# A nanobody against a toxin-antitoxin translational repressor

The surface covered by this nanobody had two parts: a helix with exposed acidic side chains, and a neighbouring stretch of strands and loops that mixed polar and hydrophobic groups. It belongs to the cytotoxic translational repressor of a toxin-antitoxin stability system from Alphaproteobacteria. All structures and binding outcomes here were predicted, and none was measured.

Target sequence: MHTVIETPAYLASAKDENVTEEERNEIVSFLASNPDAGDIMAGTGGARKLRFGGRGKGKSGGYRIITFYADEDIPVFLLDIYRKDTQANLSKAERNELRKILTALPQAWRESVSKQVKKLRSRK

Starting nanobody: DVQLQASGGGSVQAGGSLRLSCVASQNISNFARLGWYRQVPGSQRERVALISTFLTQYAGSVEGRFTISRDNAKNSIYLQMNNLKPEDSAVYYCRASNKDYYWGQGTQVTVSS

Here is the predicted structure of the unmutated complex.
């Protein structure tokens, strides 16, 4: 079981795509057990595209979910979600920005955890 | 409070081009989703193009003809519409969202044969 983090960007997209709370819970549960699911998106610094759902999910069905999972000590990050019947593309600028963010994310997360542990040990 | 001001609509002949602009009252990098929607009278608004944090999406009917873009320095998003068809005639709305969403006023696009 791995920690799964629904980023603010993911939550905004899920709301706009009318992803139900039940569907969100199913996605989190699946990725907690299958953190490396989906296909690596070349040039993004390790983002993955996962196909999810399809049966009984409106007229077009399923979703595509953009995730990031770098290492065993790093949560799975849910970055974006969209319906399977749309063409999703990254511009050169968006691809470069995503690569910069994701390349730096593991260290930033490890540093943040270290700071929170220090704060807890120094309080009450 | 966020204000969005859409402009650039007009009348063109089929095959023509238009560029829509939408200026926001605050920094557009604060929004997770920026998009253009259109509405024909009697129908629901439909998504035409969308920039999310990581992806750009298009409706199938406009793919290859329309291009959404952004300029953070000008707090603006754009829709370049090429090879326009009469079926593209509609009121076009820009939209920005995070947890809440905001609509611009519409700008009319009319394409004649």

Residues are numbered sequentially along each chain, not by an antibody scheme. Every mutation was in the binder, and each variant was built on the baseline, the best design up to that point.

At the start, the binder's Arg33 (CDR1), Arg47 (framework) and Arg95 (CDR3) formed salt bridges on the target's helix, at Asp16 and Glu17. CDR2 lay along the strands, from the target's Leu79 to Leu90.

## CDR2 and the target's strands

The first variant changed threonine 53 to serine and phenylalanine 54 to valine, and its affinity was estimated to be far higher than the starting design's. In CDR2, Thr53 had rested on the target's Ala9, and Phe54 on its Leu79 and Leu98. Ser53 only grazed the surface, Val54 lay against the target's Asp80, and the binder's Arg47 gained a salt bridge to Asp16. Smaller side chains may have let the loop seat better. This became the baseline.

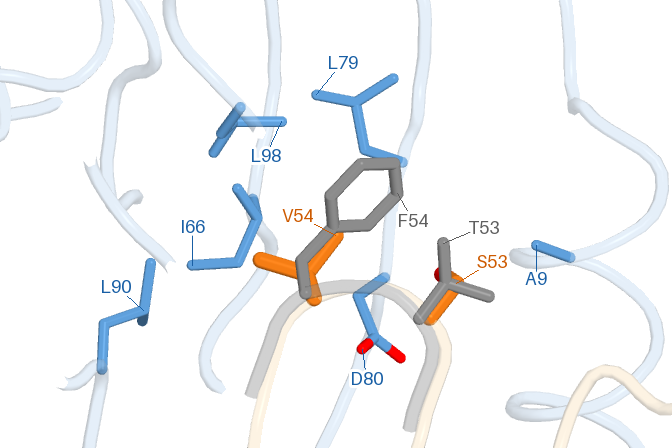
Phenylalanine 54 to valine and threonine 53 to serine near the target's Ala9, Leu79, Asp80 and Leu98, with old side chains gray, new ones orange and target residues blue. These views use one predicted model apiece and draw its polar contacts as dashes; some don't hold up in repeat predictions, and the text doesn't count them.

Changing arginine 33 to threonine, leucine 55 to isoleucine, glutamine 57 to histidine and tyrosine 58 to lysine was predicted to hinder binding severely. No reliable pose emerged. Arg33 had paired with the target's Asp16 and Glu17, and Leu55 had packed on its Tyr82 and Leu90, so both faces of the interface were disturbed at once.

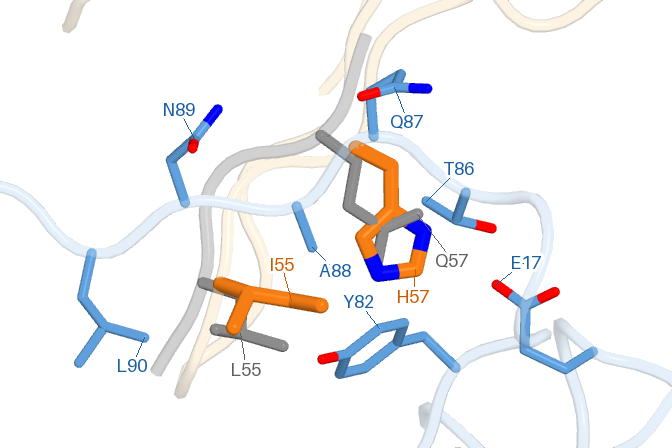
Leucine 55 to isoleucine and glutamine 57 to histidine, overlaid on the baseline pose near the target's Tyr82, Thr86 and Leu90.

With serine 52 to lysine, valine 54 to arginine, leucine 55 to serine and threonine 56 to glutamate, the binder was expected to bind much less readily. The model could not place it with confidence. Ser52 had hydrogen-bonded to the target's Asp80 and Thr56 to its Glu94, which a glutamate would probably repel.

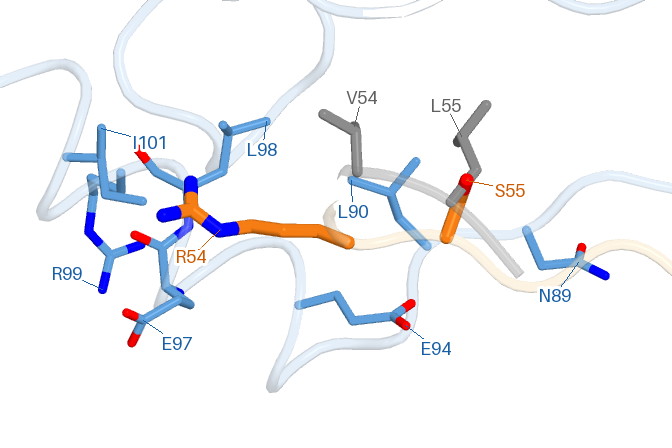
Valine 54 to arginine and leucine 55 to serine, overlaid on the baseline pose near the target's Leu90, Glu94 and Leu98.

Estimated affinity fell far below the baseline's for serine 52 to leucine, valine 54 to isoleucine, leucine 55 to proline and glutamine 57 to histidine. The pose was again uncertain. Leucine cannot hydrogen-bond to the target's Asp80, and proline may have distorted the backbone just before the binder's Thr56 pairs with the target's Asn89.

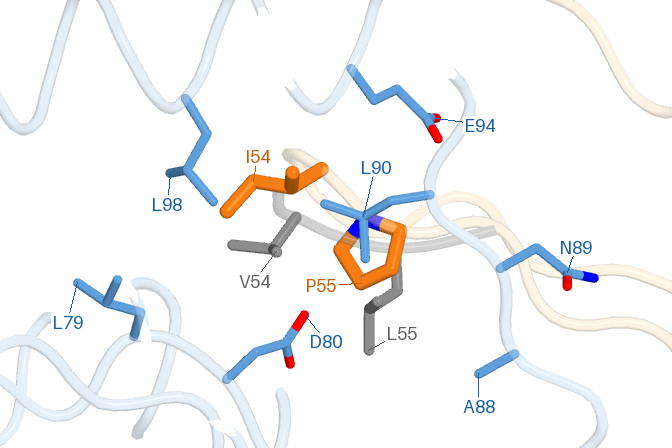
Leucine 55 to proline and valine 54 to isoleucine, overlaid on the baseline pose near the target's Asp80, Leu90 and Leu98.

Serine 29 to asparagine with threonine 56 to serine was predicted to hinder binding. Position 29, in CDR1, made no steady contact either way. Ser56 kept the backbone bond to the target's Asn89 but lost the hydrogen bond to Glu94. That loss may have mattered, although the binder's Arg33 also shifted, gaining bonds to the target's Asp80 and Ile81.

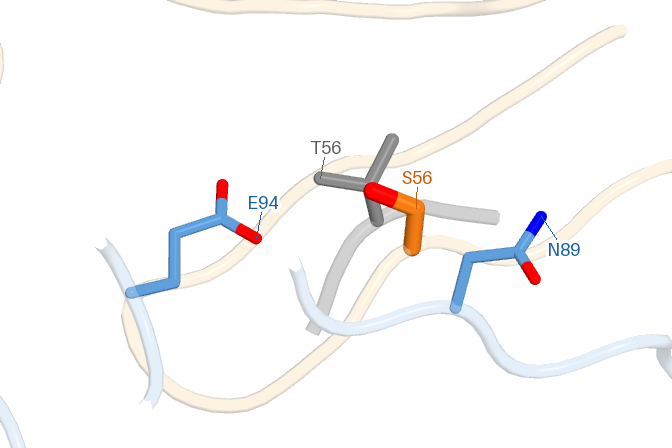
Threonine 56 to serine beside the target's Asn89 and Glu94.

After alanine 32 to glycine, serine 53 to arginine, leucine 55 to aspartate and arginine 95 to tyrosine, modelled binding was far weaker. No dependable pose was found. Aspartate put a charge where leucine had met the target's hydrophobic Tyr82 and Leu90, and tyrosine could not replace the salt bridge to its Asp16.

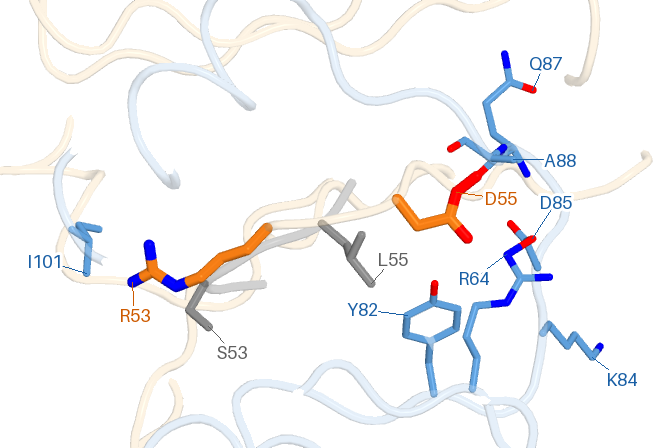
Leucine 55 to aspartate and serine 53 to arginine, shown with the target's Arg64, Tyr82 and Asp85.

The variant with serine 52 to lysine and threonine 56 to tyrosine had a far lower estimated affinity. It too lacked a trustworthy pose. Both original residues had offered short hydroxyl side chains to target carboxylates, Asp80 and Glu94. Lysine complements an acid in charge, but these replacements may simply have been too long.

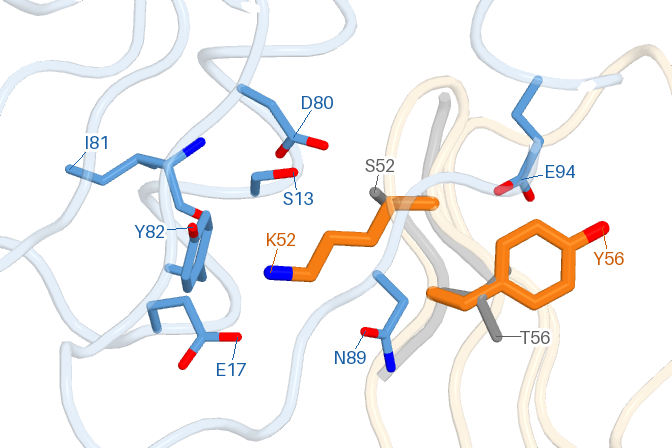
Threonine 56 to tyrosine and serine 52 to lysine, overlaid on the baseline pose near the target's Asp80, Asn89 and Glu94.

## CDR1, CDR3 and the acidic helix

Together, alanine 32 to arginine, serine 52 to isoleucine, arginine 95 to histidine and tyrosine 101 to threonine were predicted to hinder binding greatly. The complex could not be modelled confidently. In CDR3, Arg95 and Tyr101 had both bonded to the target's Asp16, and their shorter replacements probably could not reach it.

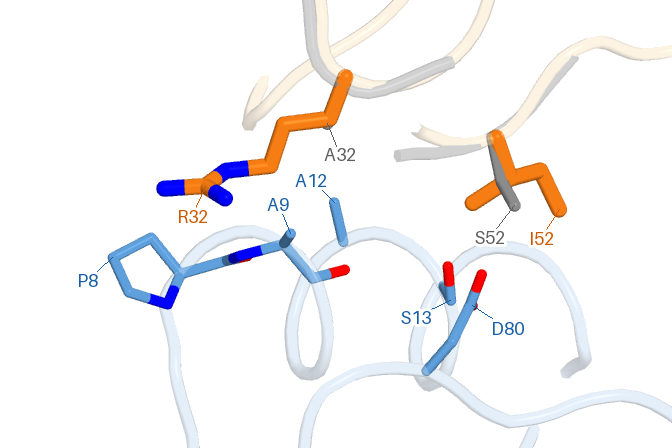
Alanine 32 to arginine and serine 52 to isoleucine, overlaid on the baseline pose near the target's Pro8, Ala9 and Asp80.

Given isoleucine 28 to leucine and lysine 99 to threonine, the binder was expected to bind much less readily. The contacts did not explain this. Position 28 had no steady hold on the target, and Thr99 preserved the backbone hydrogen bond to the target's Lys15.

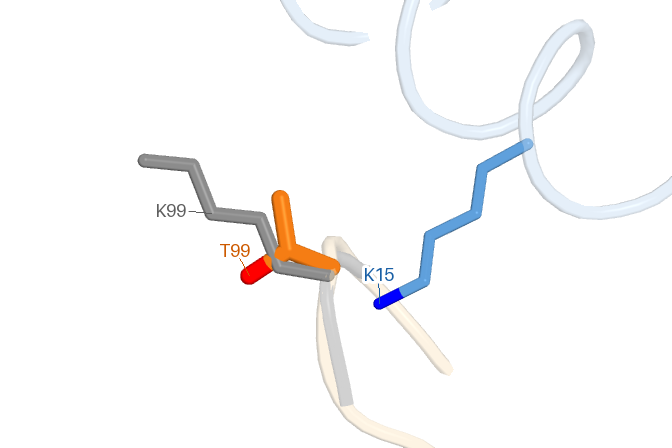
Lysine 99 to threonine beside the target's Lys15.

Affinity was estimated to be far lower with alanine 32 to phenylalanine and arginine 33 to serine. Phe32 extended alanine's contact with the target's Ala9 to Pro8 and Ala12. Ser33, however, only brushed Asp16, and the binder's Arg47 lost its bridge to that residue. The missing charge pairs seemed the likelier cause.

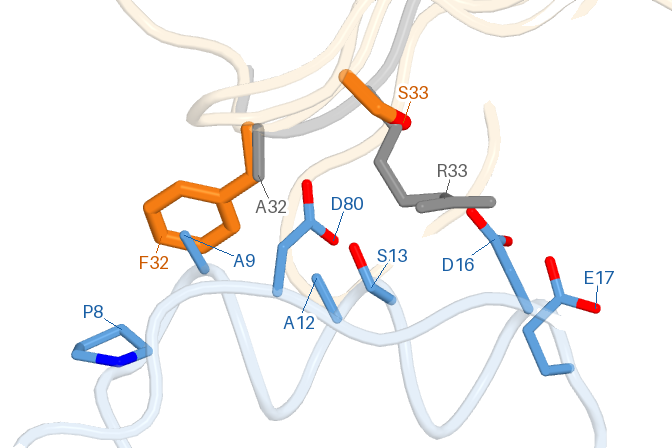
Arginine 33 to serine and alanine 32 to phenylalanine along the target's Pro8, Ala9, Asp16 and Glu17.

## Across the helix and the hydrophobic patch

Alanine 32 to asparagine, serine 53 to alanine, leucine 55 to phenylalanine and tyrosine 101 to phenylalanine were together predicted to be very damaging. Phe55 reached further than leucine, adding the target's Met41, Ile66 and Ala88. But Phe101, lacking a hydroxyl, let go of the target's Asp16, as did Arg47. Broader packing and a new bond from the binder's Ser97 to Asp16 apparently did not compensate.

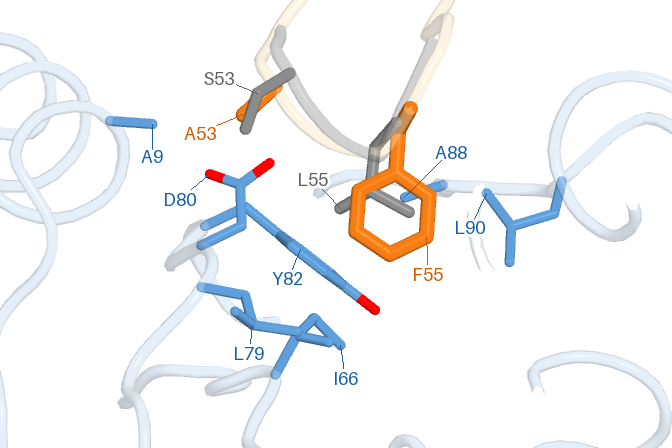
Leucine 55 to phenylalanine and serine 53 to alanine near the target's Ile66, Asp80, Tyr82 and Leu90.

With serine 52 to alanine, tyrosine 58 to arginine and asparagine 98 to valine, computed binding was much poorer. No convincing pose remained. Alanine removed the hydroxyl that had bonded to the target's Asp80. Tyr58 had paired with the target's Gln87 through its backbone, so the effect of that side chain was harder to judge.

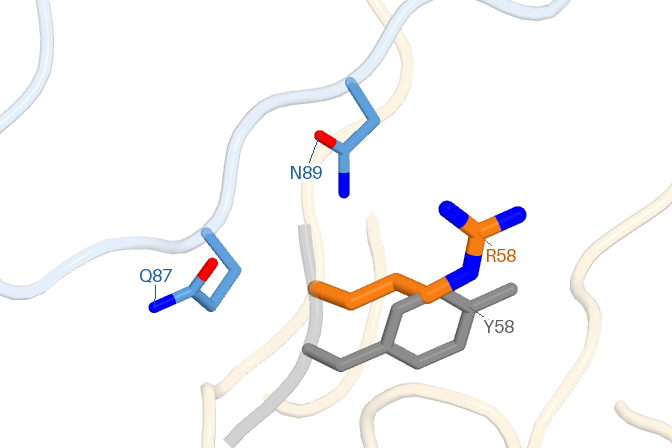
Tyrosine 58 to arginine, shown with the target's Gln87 and Asn89.

The variant combining arginine 33 to asparagine, leucine 55 to phenylalanine, lysine 99 to proline and tyrosine 101 to phenylalanine fell far short of the baseline in estimated affinity. Asn33 still hydrogen-bonded to the target's Ser13 but could form no salt bridges. Pro99 and Phe101 traded hydrogen bonds for packing on the helix. Phe55 again packed widely, and the binder's Tyr37 and Asp100 found new partners, seemingly without making up the loss.

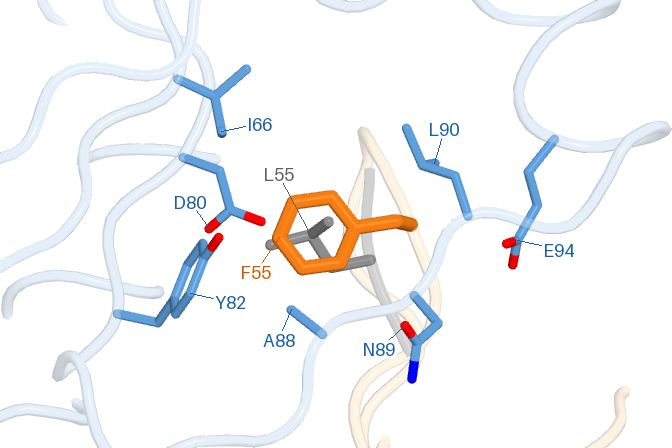
Leucine 55 to phenylalanine among the target's Ile66, Asp80, Tyr82 and Leu90.

Serine 52 to glycine, serine 53 to lysine, leucine 55 to arginine and glutamine 57 to leucine were predicted to hinder binding badly. Arg55 lay across the target's Tyr82 and Leu90, but Gly52 and Leu57 made no steady contact. The binder's Arg33 also lost its bonds to the target's Ser13 and Glu17, suggesting that changes in CDR2 could unsettle the helix contacts.

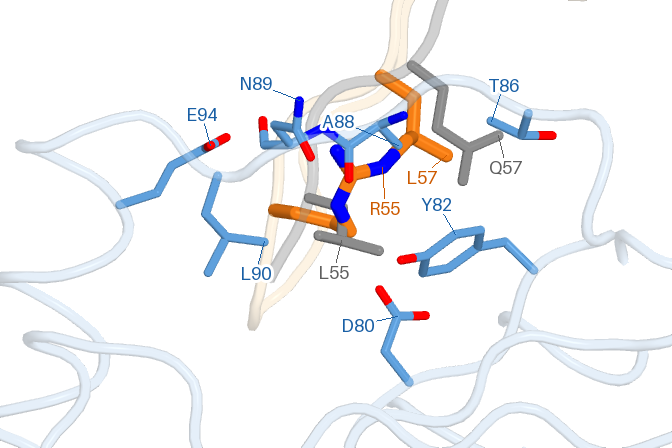
Leucine 55 to arginine and glutamine 57 to leucine near the target's Tyr82, Thr86, Ala88 and Leu90.

With alanine 32 to phenylalanine, threonine 56 to serine, glutamine 57 to leucine and lysine 99 to threonine, the binder was expected to bind more readily. Phe32 covered the target's Pro8, Ala9 and Ala12. Leu57 kept glutamine's contacts with the target's Thr86 and Ala88 and added Tyr82, while Ser56 this time held Glu94. The binder's Arg33 also reached the target's Asp80 and Ile81.

Extra nonpolar packing around intact polar bonds plausibly explained the gain, though no mutation was isolated. Each had appeared earlier in a poorer variant, so context mattered. This became the baseline.

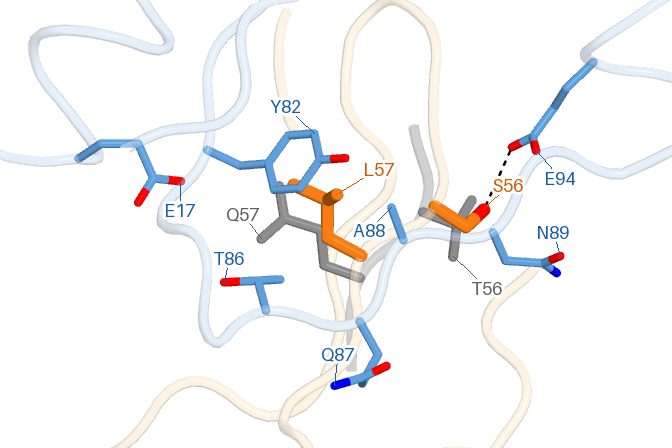
Glutamine 57 to leucine and threonine 56 to serine beside the target's Tyr82, Thr86, Asn89 and Glu94.

## Around the edges of the site

For serine 53 to isoleucine with serine 56 to asparagine, estimated affinity was close to the baseline's. Ile53 gave up a hydrogen bond that Ser53 now made to the backbone of the target's Leu79, and packed on Ala9 instead. Asn56 preserved the bonds to the target's Asn89 and Glu94. Neither mutation was carried forward.

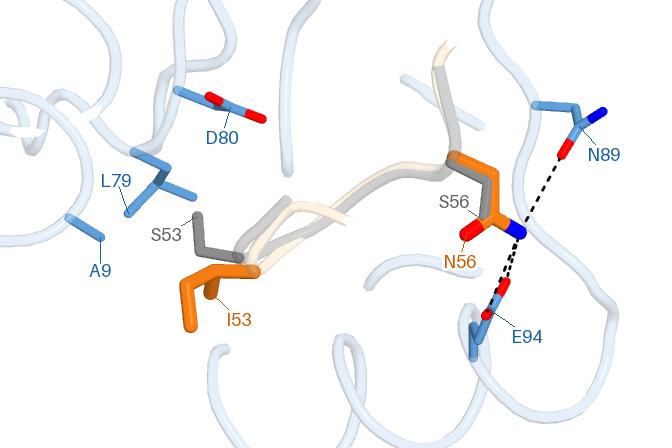
Serine 56 to asparagine and serine 53 to isoleucine near the target's Ala9, Leu79, Asn89 and Glu94.

Serine 29 to asparagine, leucine 34 to isoleucine and serine 97 to leucine were predicted to help binding. The two CDR1 positions stayed out of steady contact. In CDR3, Leu97 packed on the target's Ala12 and Asp16, where serine had made no lasting contact. This was the most visible explanation, although indirect effects from CDR1 remained possible. Ser53 lost its bond to the target's Leu79. The variant became the baseline.

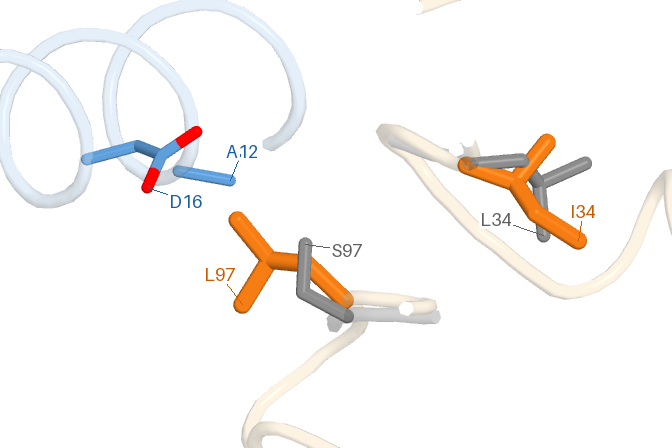
Serine 97 to leucine and leucine 34 to isoleucine, shown with the target's Ala12 and Asp16.

After serine 52 to glutamate, serine 53 to asparagine and arginine 95 to aspartate, the binder was expected to bind far less readily. No credible pose was obtained. Acids replaced the partners of the target's Asp80 and Asp16, probably turning attraction into repulsion.

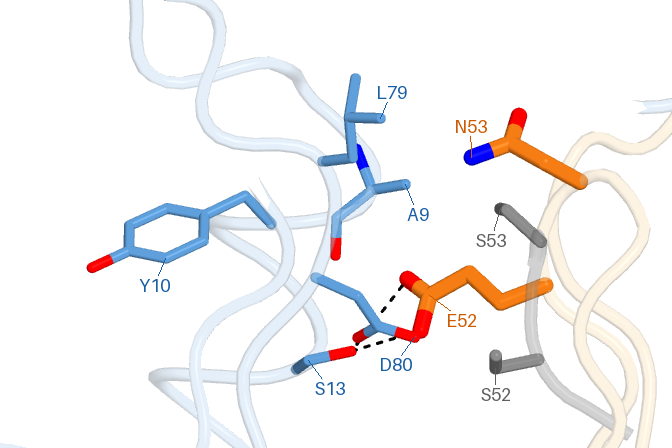
Serine 52 to glutamate and serine 53 to asparagine, shown with the target's Ala9, Ser13 and Asp80.

Estimated affinity was far lower with arginine 33 to phenylalanine, leucine 55 to valine and leucine 57 to asparagine. The pose was unresolved. Phenylalanine could not reproduce the salt bridges to the target's Asp16, Glu17 and Asp80, and the other mutations reduced the hydrophobic bulk available to cover its Tyr82.

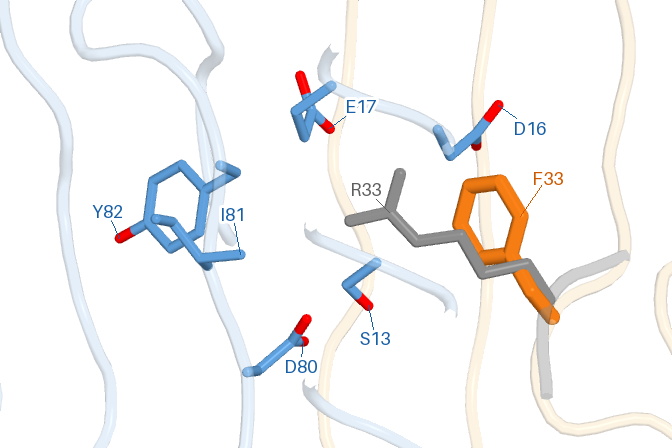
Arginine 33 to phenylalanine, overlaid on the baseline pose near the target's Asp16, Glu17 and Asp80.

## The whole interface

The best design was the baseline that acquired Leu97. It also carried Asn29, Phe32, Ile34, Ser53, Val54, Ser56, Leu57 and Thr99. Its interface was modelled confidently, and its predicted binding was far better than the starting design's.

Final nanobody: DVQLQASGGGSVQAGGSLRLSCVASQNINNFFRIGWYRQVPGSQRERVALISSVLSLYAGSVEGRFTISRDNAKNSIYLQMNNLKPEDSAVYYCRALNTDYYWGQGTQVTVSS

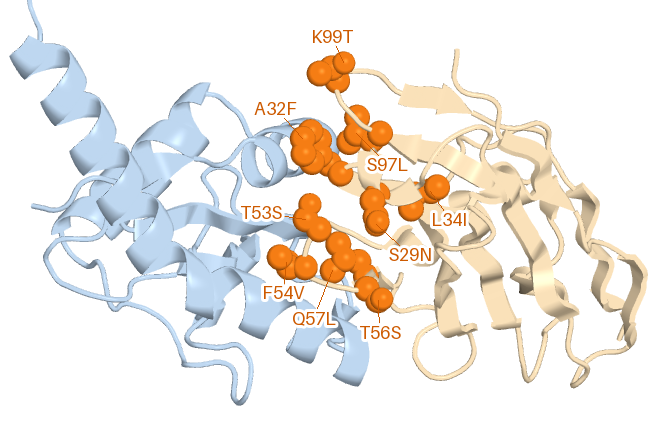
The final complex, with the target pale blue, the binder pale orange and side chains that differ from the start as orange spheres.

The predictions favored positive charge facing the target's Asp16, Glu17 and Asp80, supplied by the binder's Arg33, Arg47 and Arg95, with Tyr101 adding a hydrogen bond to Asp16. In CDR2 they favored serine at 52 for the target's Asp80, a small polar residue at 56 for Glu94, and backbone pairing from 56 and 58 to Asn89 and Gln87.

Around these bonds, the favored side chains were hydrophobic: Leu55 and Leu57 over the target's Tyr82 patch, Phe32 and Leu97 on its helix, and a compact Val54 beside Ser53.

The predictions argued against acids facing the target's carboxylates, bulky residues at 52, and wider packing bought at the expense of salt bridges. Every variant that replaced the binder's Arg33, Ser52, Leu55, Arg95 or Tyr101 was predicted to bind far worse, although each carried other mutations that could share the blame.